Student: The surface this minibinder covers is mostly helical, with some loop, and belongs to a DUF7673 family protein from Shimia thalassica.

The target sequence is: MSKRTLMNNLNLEKISHRTTVQNSYDSLYEFAVRHDTPSSRVAGDVILATYNSETFKFDFHEIHSLSTVNIRAVLTILANHLKTREDAVEYLSEDQIDRLKVSRGFPAHTEFLQTGCTSEG

The starting binder is: MEEEELTEEEREYKEQMLRKLRSAPSNNGFEVLEVLFDFAEEQGMTPEQFINVAMAAFEALFAEFEKKKKKKKKK

Structure prediction before any mutation:
């Protein structure tokens, strides 16, 4: 029956899009933390820009240093962010984002949640 | 010559994106891509169309930068 097939196609399409965005974040994050190159730094900067674009910025010409596969991943996460307003926290853990922030000299977000006010041990 | 697989419509979008990229007043990557994404939304492009057209526009723009960089290497 074509009606059931149509509903299944709609569900598969939504799952496919989110999976594609998830894979793009995962690939860029792995590249950013496993390497110490100008291009791996650009990958991390783009991720952080989807986390907080006022604090973390990148120049669009820096994308030129990325491989074609990585440029496509960058466009994928940025287009999703601009369309849905989803941040990097929807796809990466706060620990992963904190790792990128700390490597760039910024304080970890979870630092204030784990202050010595309640559990100093 | 069956290269990019861009439709005639997508070629027009690529050309318009290139103009926006060349005339961008800021080098901020988010601001530049926001302009391109707003254009794509206005044209009703799918996410896949946007990515394919933007990839083609970036490749063309970066090729221009490489040619200019080589001419200017002794400055």
């Amino acid at each position: 029956m074509s009606k059931r097939t149509l509903m299944n196609n709609l569900n598969l399409e939504k799952i496919s899009h989110r999976t594609t965005v998830q894979n793009s974040y995962d690939s860029l994050y792995e590249f950013a933390v496993r390497h110490d190159t100008p291009s791996s730094r650009v990958a991390g900067d783009v991720i952080l820009a989807t986390y907080n674009s006022e604090t973390f910025k990148f120049d669009f010409h820096e994308i030129h240093s990325l491989s074609t596969v990585n440029i496509r991943a960058v466009l994928t996460i940025l287009a999703n962010h601009l369309k849905t307003r989803e941040d990097a926290v929807e796809y990466l853990s706060e620990d992963q984002i904190d790792r990128l922030k700390v490597s760039r000299g910024f304080p970890a977000h979870t630092e204030f949640l784990q202050t010595g006010c309640t559990s100093e041990g | 010559m069956e290269e990019e697989e861009l439709t005639e419509e997508e070629r027009e979008y690529k050309e318009q994106m290139l103009r926006k990229l060349r005339s961008a007043p800021s080098n901020n990557g988010f601001e530049v891509l926001e302009v391109l994404f707003d254009f794509a939304e206005e044209q009703g492009m799918t996410p896949e169309q946007f990515i394919n057209v933007a990839m083609a526009a970036f490749e063309a723009l970066f090729a221009e930068f490489e040619k200019k960089k080589k001419k200017k290497k002794k400055k």

Tutor: Binder helices 2 and 3 cover much of that surface, including the target's F60, H61, H64 and the helix running from T68 to K83. All structures and outcomes here are computer predictions, not measurements. Mutations are always in the binder, and each variant is compared with the template, the best design so far.

Student: In helix 2, E34 rests against target L82. Would E34D hurt the binder's grip?

Tutor: Yes, it is predicted to weaken binding, so we keep E34. Aspartate only grazes L82, probably because it is a carbon shorter.

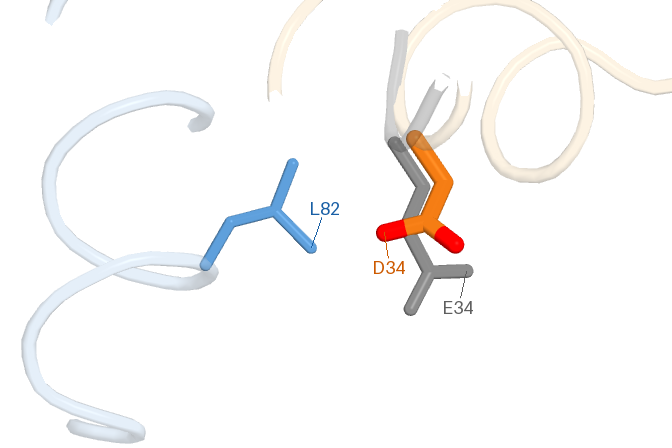
E34D beside target L82, with the old side chain gray, the new one orange and target residues blue, as in all close-ups. Only one of the repeated predictions is pictured each time, with dashes for its possible hydrogen bonds; the discussion ignores those that don't recur across predictions.

Student: F30, in the same helix, touches target A49, S53, L78, H81 and L82. Does F30L bind less or more avidly?

Tutor: More avidly, the prediction says, and it becomes the template. Leucine keeps only L82. The ring may have fitted awkwardly, but the contacts alone don't explain the gain.

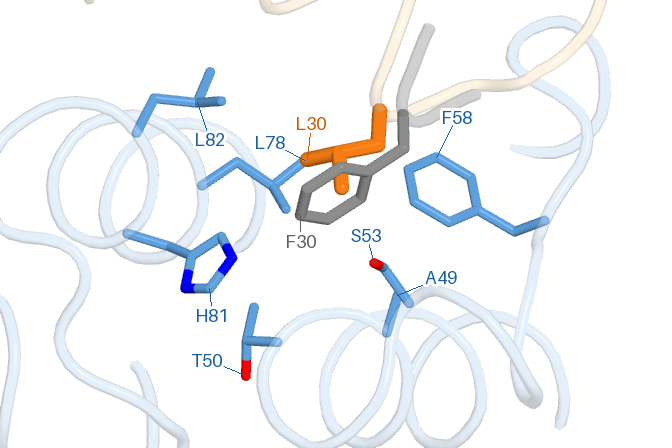
F30L with target A49, S53, L78, H81 and L82.

Student: In helix 3, E66 lies against target H64. Should E66L count as a gain-of-binding variant?

Tutor: No, it loses predicted binding and is dropped. Leucine has no stable target contact, and binder I51 loses target T76. Those losses may account for it on this template.

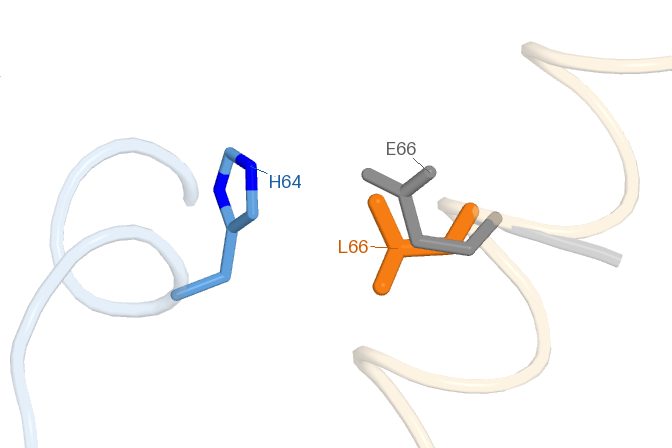
E66L near target H64, with the old binder laid onto the new pose.

Student: L61, also in helix 3, packs against target F60. Tell me if L61Y compromises binding.

Tutor: It doesn't; it strengthens predicted binding and is carried forward. Tyrosine keeps F60, and both touches and hydrogen-bonds to target H61. Binder F62 now reaches both residues too. A ring with a hydroxyl seems to suit this aromatic, partly polar patch.

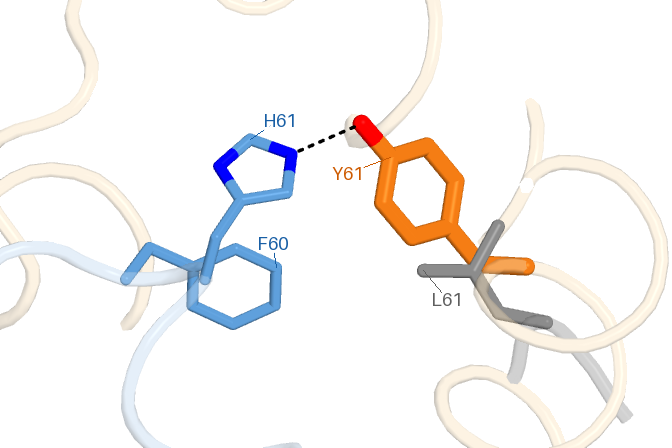
L61Y with target F60 and H61.

Student: E34 touches target L82, binder F58 in helix 3 meets target F60, I71 and L75, and E66 now only brushes target H64. Would E34L+F58M+E66D hurt the grip?

Tutor: No, binding is expected to hold steady, so the template stands. On the target, L34 keeps L82, M58 trades I71 for I63, and D66 packs and hydrogen-bonds with H64. Binder F62 also gains I63. The individual effects could be small or could cancel.

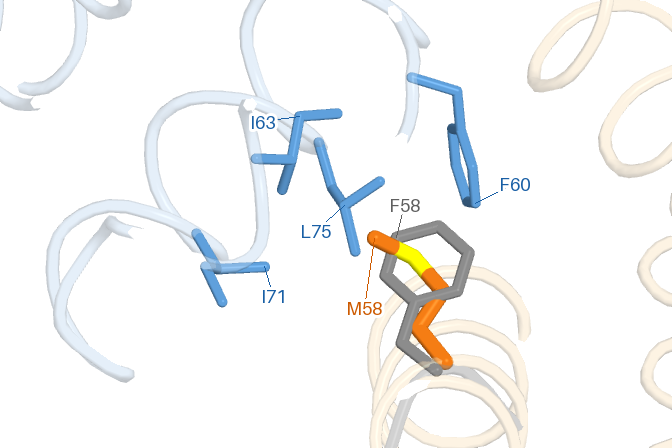
F58M, one of this variant's mutations, with target F60, I63, I71 and L75.

Student: N27, in a binder loop, makes a backbone-to-backbone hydrogen bond with target F60. Is N27L less or more avid?

Tutor: About equally avid in the prediction, so N27 stays. The bond survives, presumably because it needs no particular side chain.

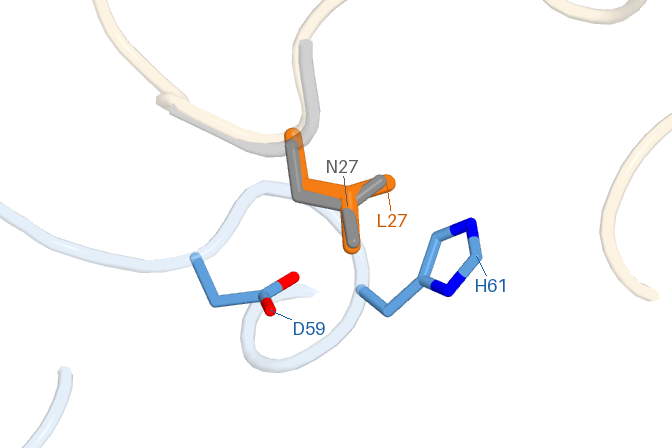
N27L near target D59 and H61.

Student: Back to E34, against target L82. Is E34R a gain-of-binding variant?

Tutor: No, it is computed to be neutral and isn't kept. Arginine still packs against L82. Since reversing the charge is tolerated and shortening to aspartate is not, nonpolar reach probably matters more than charge.

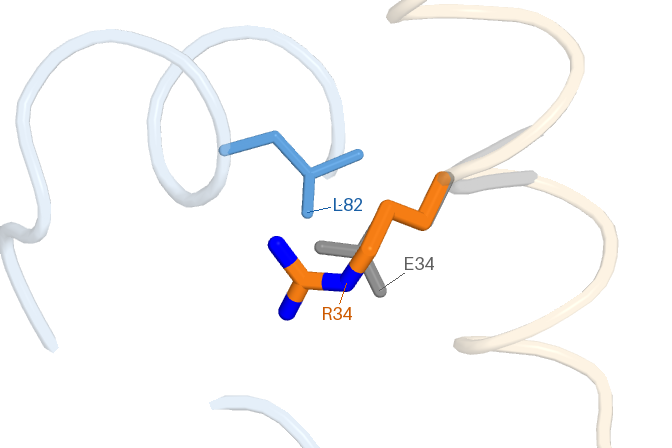
E34R beside target L82.

Student: V32, in helix 2, touches target F60. Does V32W compromise binding?

Tutor: Yes, predicted binding suffers, and valine stays. Tryptophan touches F60 but finds no new partner. Its bulk may crowd a spot that binder L21 and Y61 also share.

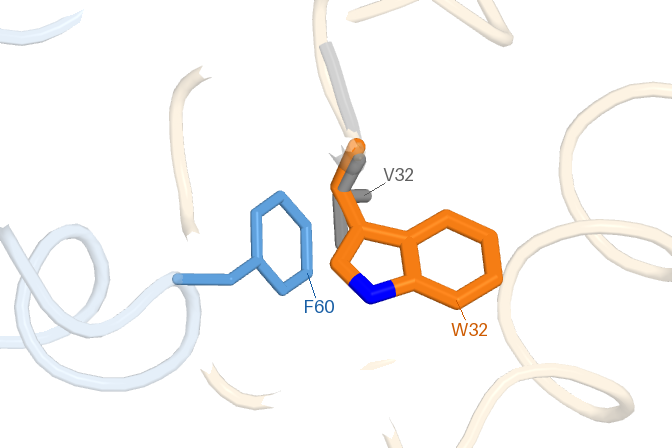
V32W beside target F60.

Student: F62, in helix 3, spans target F60, H61 and H64. Would F62V hurt the grip?

Tutor: Yes, the modelled grip weakens, so we discard it. Valine retains only H64 and is likely too short to bridge those rings.

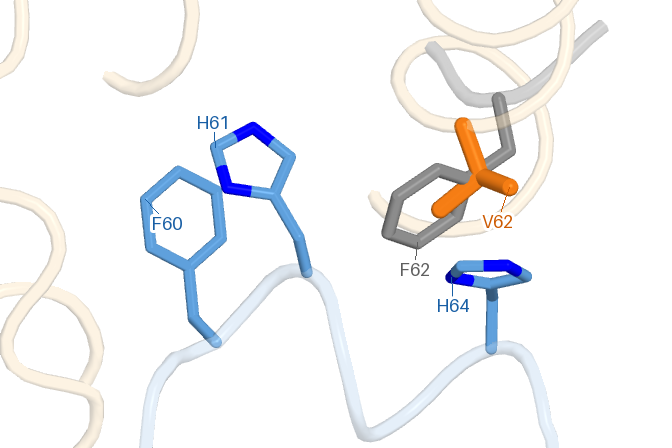
F62V with target F60, H61 and H64.

Student: P47, in helix 3, has no lasting contact with the target. Does P47F bind less or more avidly?

Tutor: It is predicted to bind more avidly and becomes the template. Phenylalanine reaches target H17, T76, A79 and N80, while binder F62 gains target I63. The ring probably extends the interface over surface that proline left uncovered.

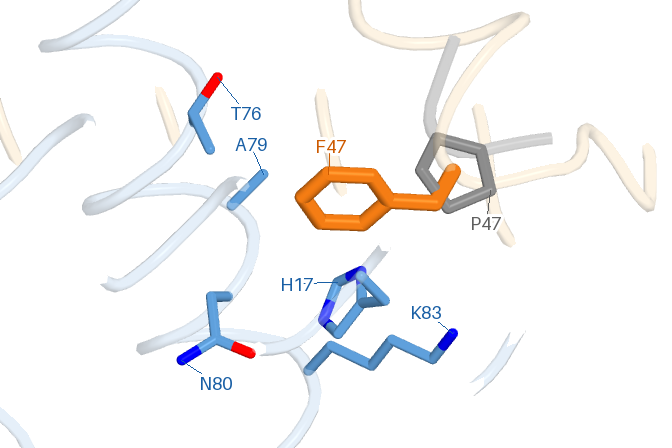
P47F with target H17, T76, A79, N80 and K83.

Student: F62 now contacts target F60, H61, I63 and H64. Should F62L be considered a gain of binding?

Tutor: No, it loses predicted binding, and F62 stays. Leucine holds only H64. Binder L33 also loses target F60, and binder A54 loses target L75. On this template, the ring seems to support packing beyond its own contacts.

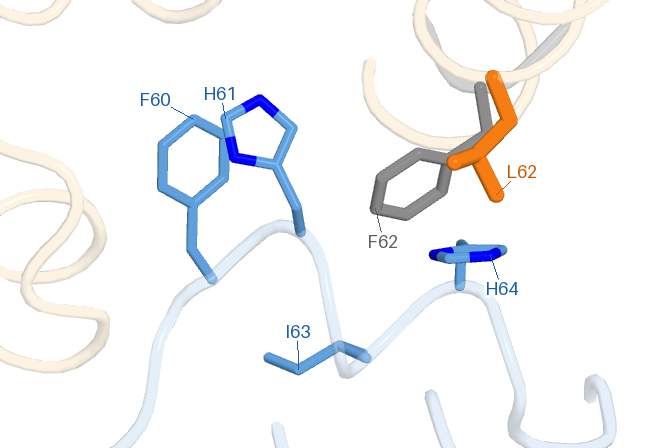
F62L with target F60, H61, I63 and H64.

Student: I51, in helix 3, lies against target R72 and L75. Tell me if I51V compromises binding.

Tutor: Yes, the prediction is weaker, so we keep isoleucine. Valine retains R72 but loses L75, suggesting that the extra carbon supplies useful hydrophobic contact here.

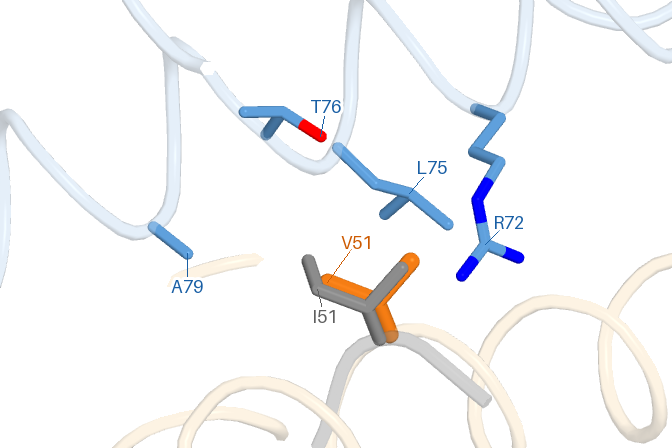
I51V with target R72, L75, T76 and A79.

Student: E2, in the binder's opening loop, grazes target T68. In helix 3, F58 meets target F60, I71 and L75, and F65 meets target H61. Would E2P+F58V+F65W hurt the grip?

Tutor: No, the predicted grip improves, and all three carry forward. P2 makes no stable target contact, V58 keeps only F60, and W65 stays on H61. Binder A54 loses target L75. The contacts don't explain the improvement, and no single mutation can take the credit.

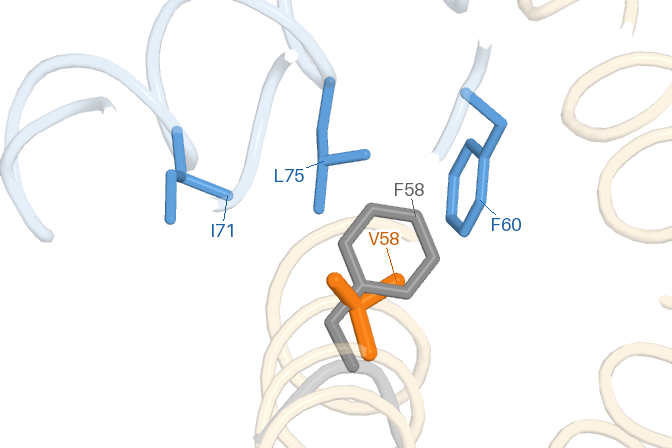
F58V, one of this variant's mutations, with target F60, I71 and L75.

Student: G29, in helix 2, hydrogen-bonds backbone to backbone with the target's F58. Is G29I less or more avid?

Tutor: Less avid by prediction, so glycine stays. Isoleucine keeps the bond and adds packing against target F58, F60, I63 and L78, while binder L30 shifts from target L82 to S53. A branched side chain so close to the target may push the helix out of place.

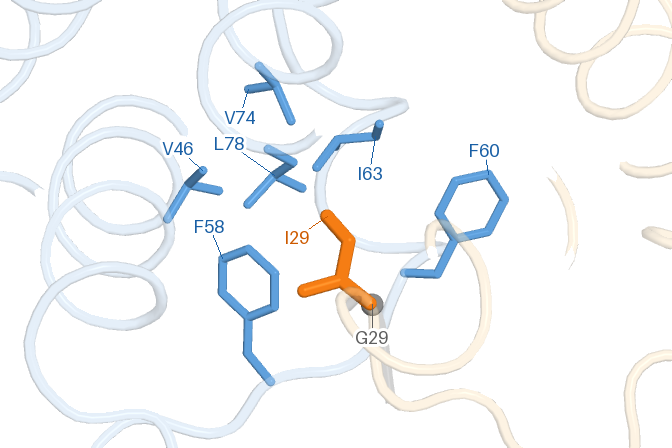
G29I with target F58, F60, I63 and L78.

Student: M1, at the binder's tip, has no stable contact. I51 touches target R72 and L75, and F62 touches target F60, I63 and H64. Is M1S+I51V+F62L a gain-of-binding variant?

Tutor: No, predicted binding is neutral, and the template is unchanged. S1 remains free, V51 loses L75, L62 loses F60, and binder L30 gains target H81. I51V and F62L each hurt alone on an earlier template, so their cost seems to depend on context. The contacts don't show why.

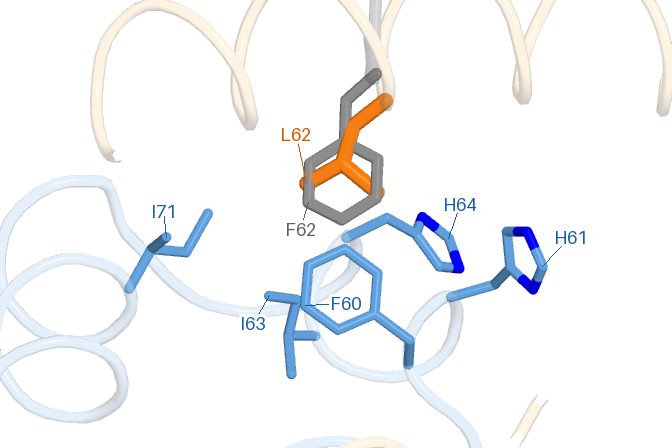
F62L, one of this variant's mutations, with target F60, H61, I63 and H64.

Student: N27 still has its backbone bond to target F60. Does N27S compromise binding?

Tutor: No, binding is expected to stay intact, and we keep N27. Serine preserves that bond and adds one to target D59. It brings no clear benefit, perhaps because water competes for the same polar groups.

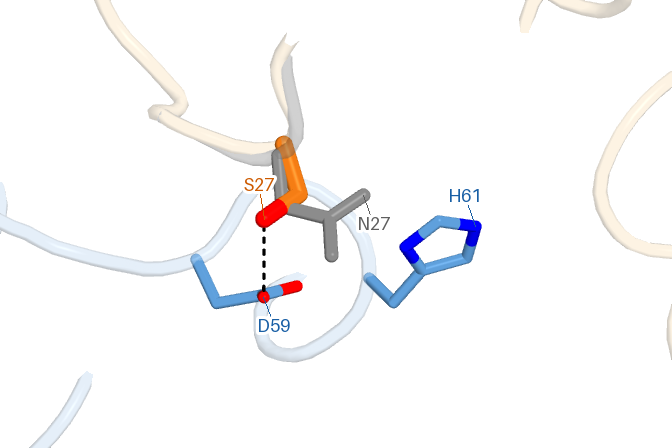
N27S near target D59 and H61.

Student: On this template, E66 both packs and hydrogen-bonds with target H64. Would E66L hurt the grip here?

Tutor: No, modelled binding holds steady, and E66 remains. Leucine loses the hydrogen bond but stays against H64, which it failed to do earlier. Keeping that contact may matter more than the bond.

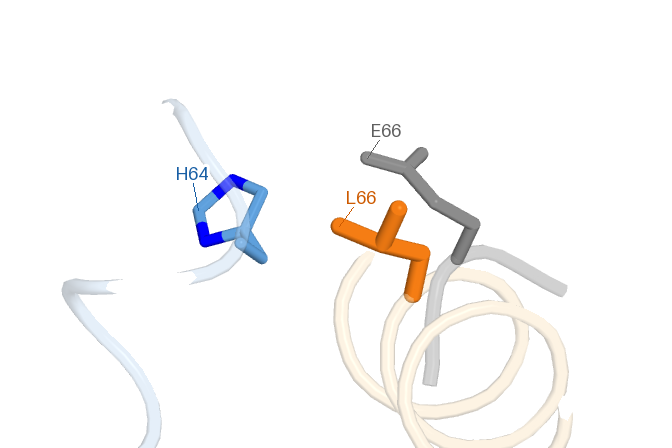
E66L beside target H64.

Student: Does N27F, replacing the asparagine whose backbone bonds to target F60, bind less or more avidly?

Tutor: About equally, as computed, so it isn't adopted. The backbone bond persists and the ring adds contact with target H61. As with leucine and serine, the main chain seems to do the work.

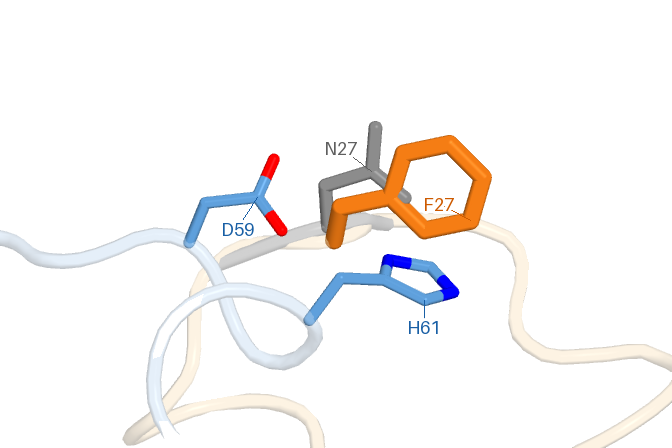
N27F near target D59 and H61.

Student: Which design is best overall?

Tutor: The one carrying E2P+F30L+P47F+F58V+L61Y+F65W. It is predicted to bind far better than the start, and its interface is modelled with confidence.

Its sequence is: MPEEELTEEEREYKEQMLRKLRSAPSNNGLEVLEVLFDFAEEQGMTFEQFINVAMAAVEAYFAEWEKKKKKKKKK

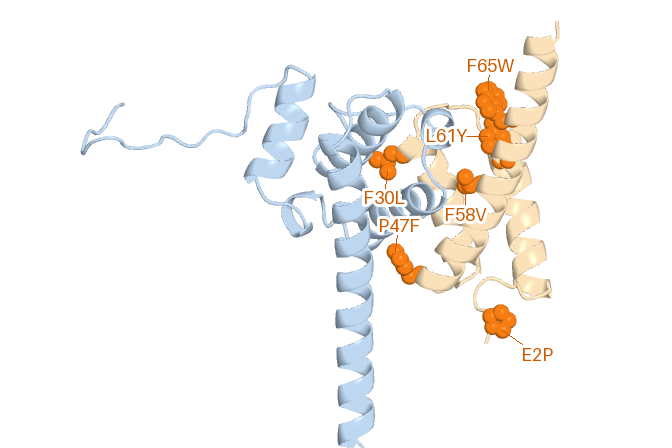
The final complex, with the target pale blue, the binder pale orange and side chains that differ from the start as orange spheres.

Student: So what does this target want from a binder?

Tutor: The predictions favor hydrophobic cover around target F60, which binder L21, V32, L33, V58, Y61 and F62 provide. Tyrosine at 61 adds a hydrogen bond to target H61, and phenylalanine is the safest choice at 62. Backbone bonds from binder positions 27 and 29 hold the target's F60 and F58. Position 27 accepts varied side chains, whereas 29 does better as glycine than isoleucine.

Along the target's T68 to K83 helix, they favor phenylalanine at binder position 47, isoleucine at 51, leucine at 30, and enough length at 34 to reach target L82. Binder F37, F50, N52 and M55 also line this helix, but were never varied. Glutamate at 66 is a dependable partner for target H64.

The changes to avoid are added bulk at 29 or 32, aspartate at 34, and trimming 51 or 62 alone. Above all, the predictions seem to favor side chains that fit their space, since extra contacts can accompany a worse design and fewer contacts a better one.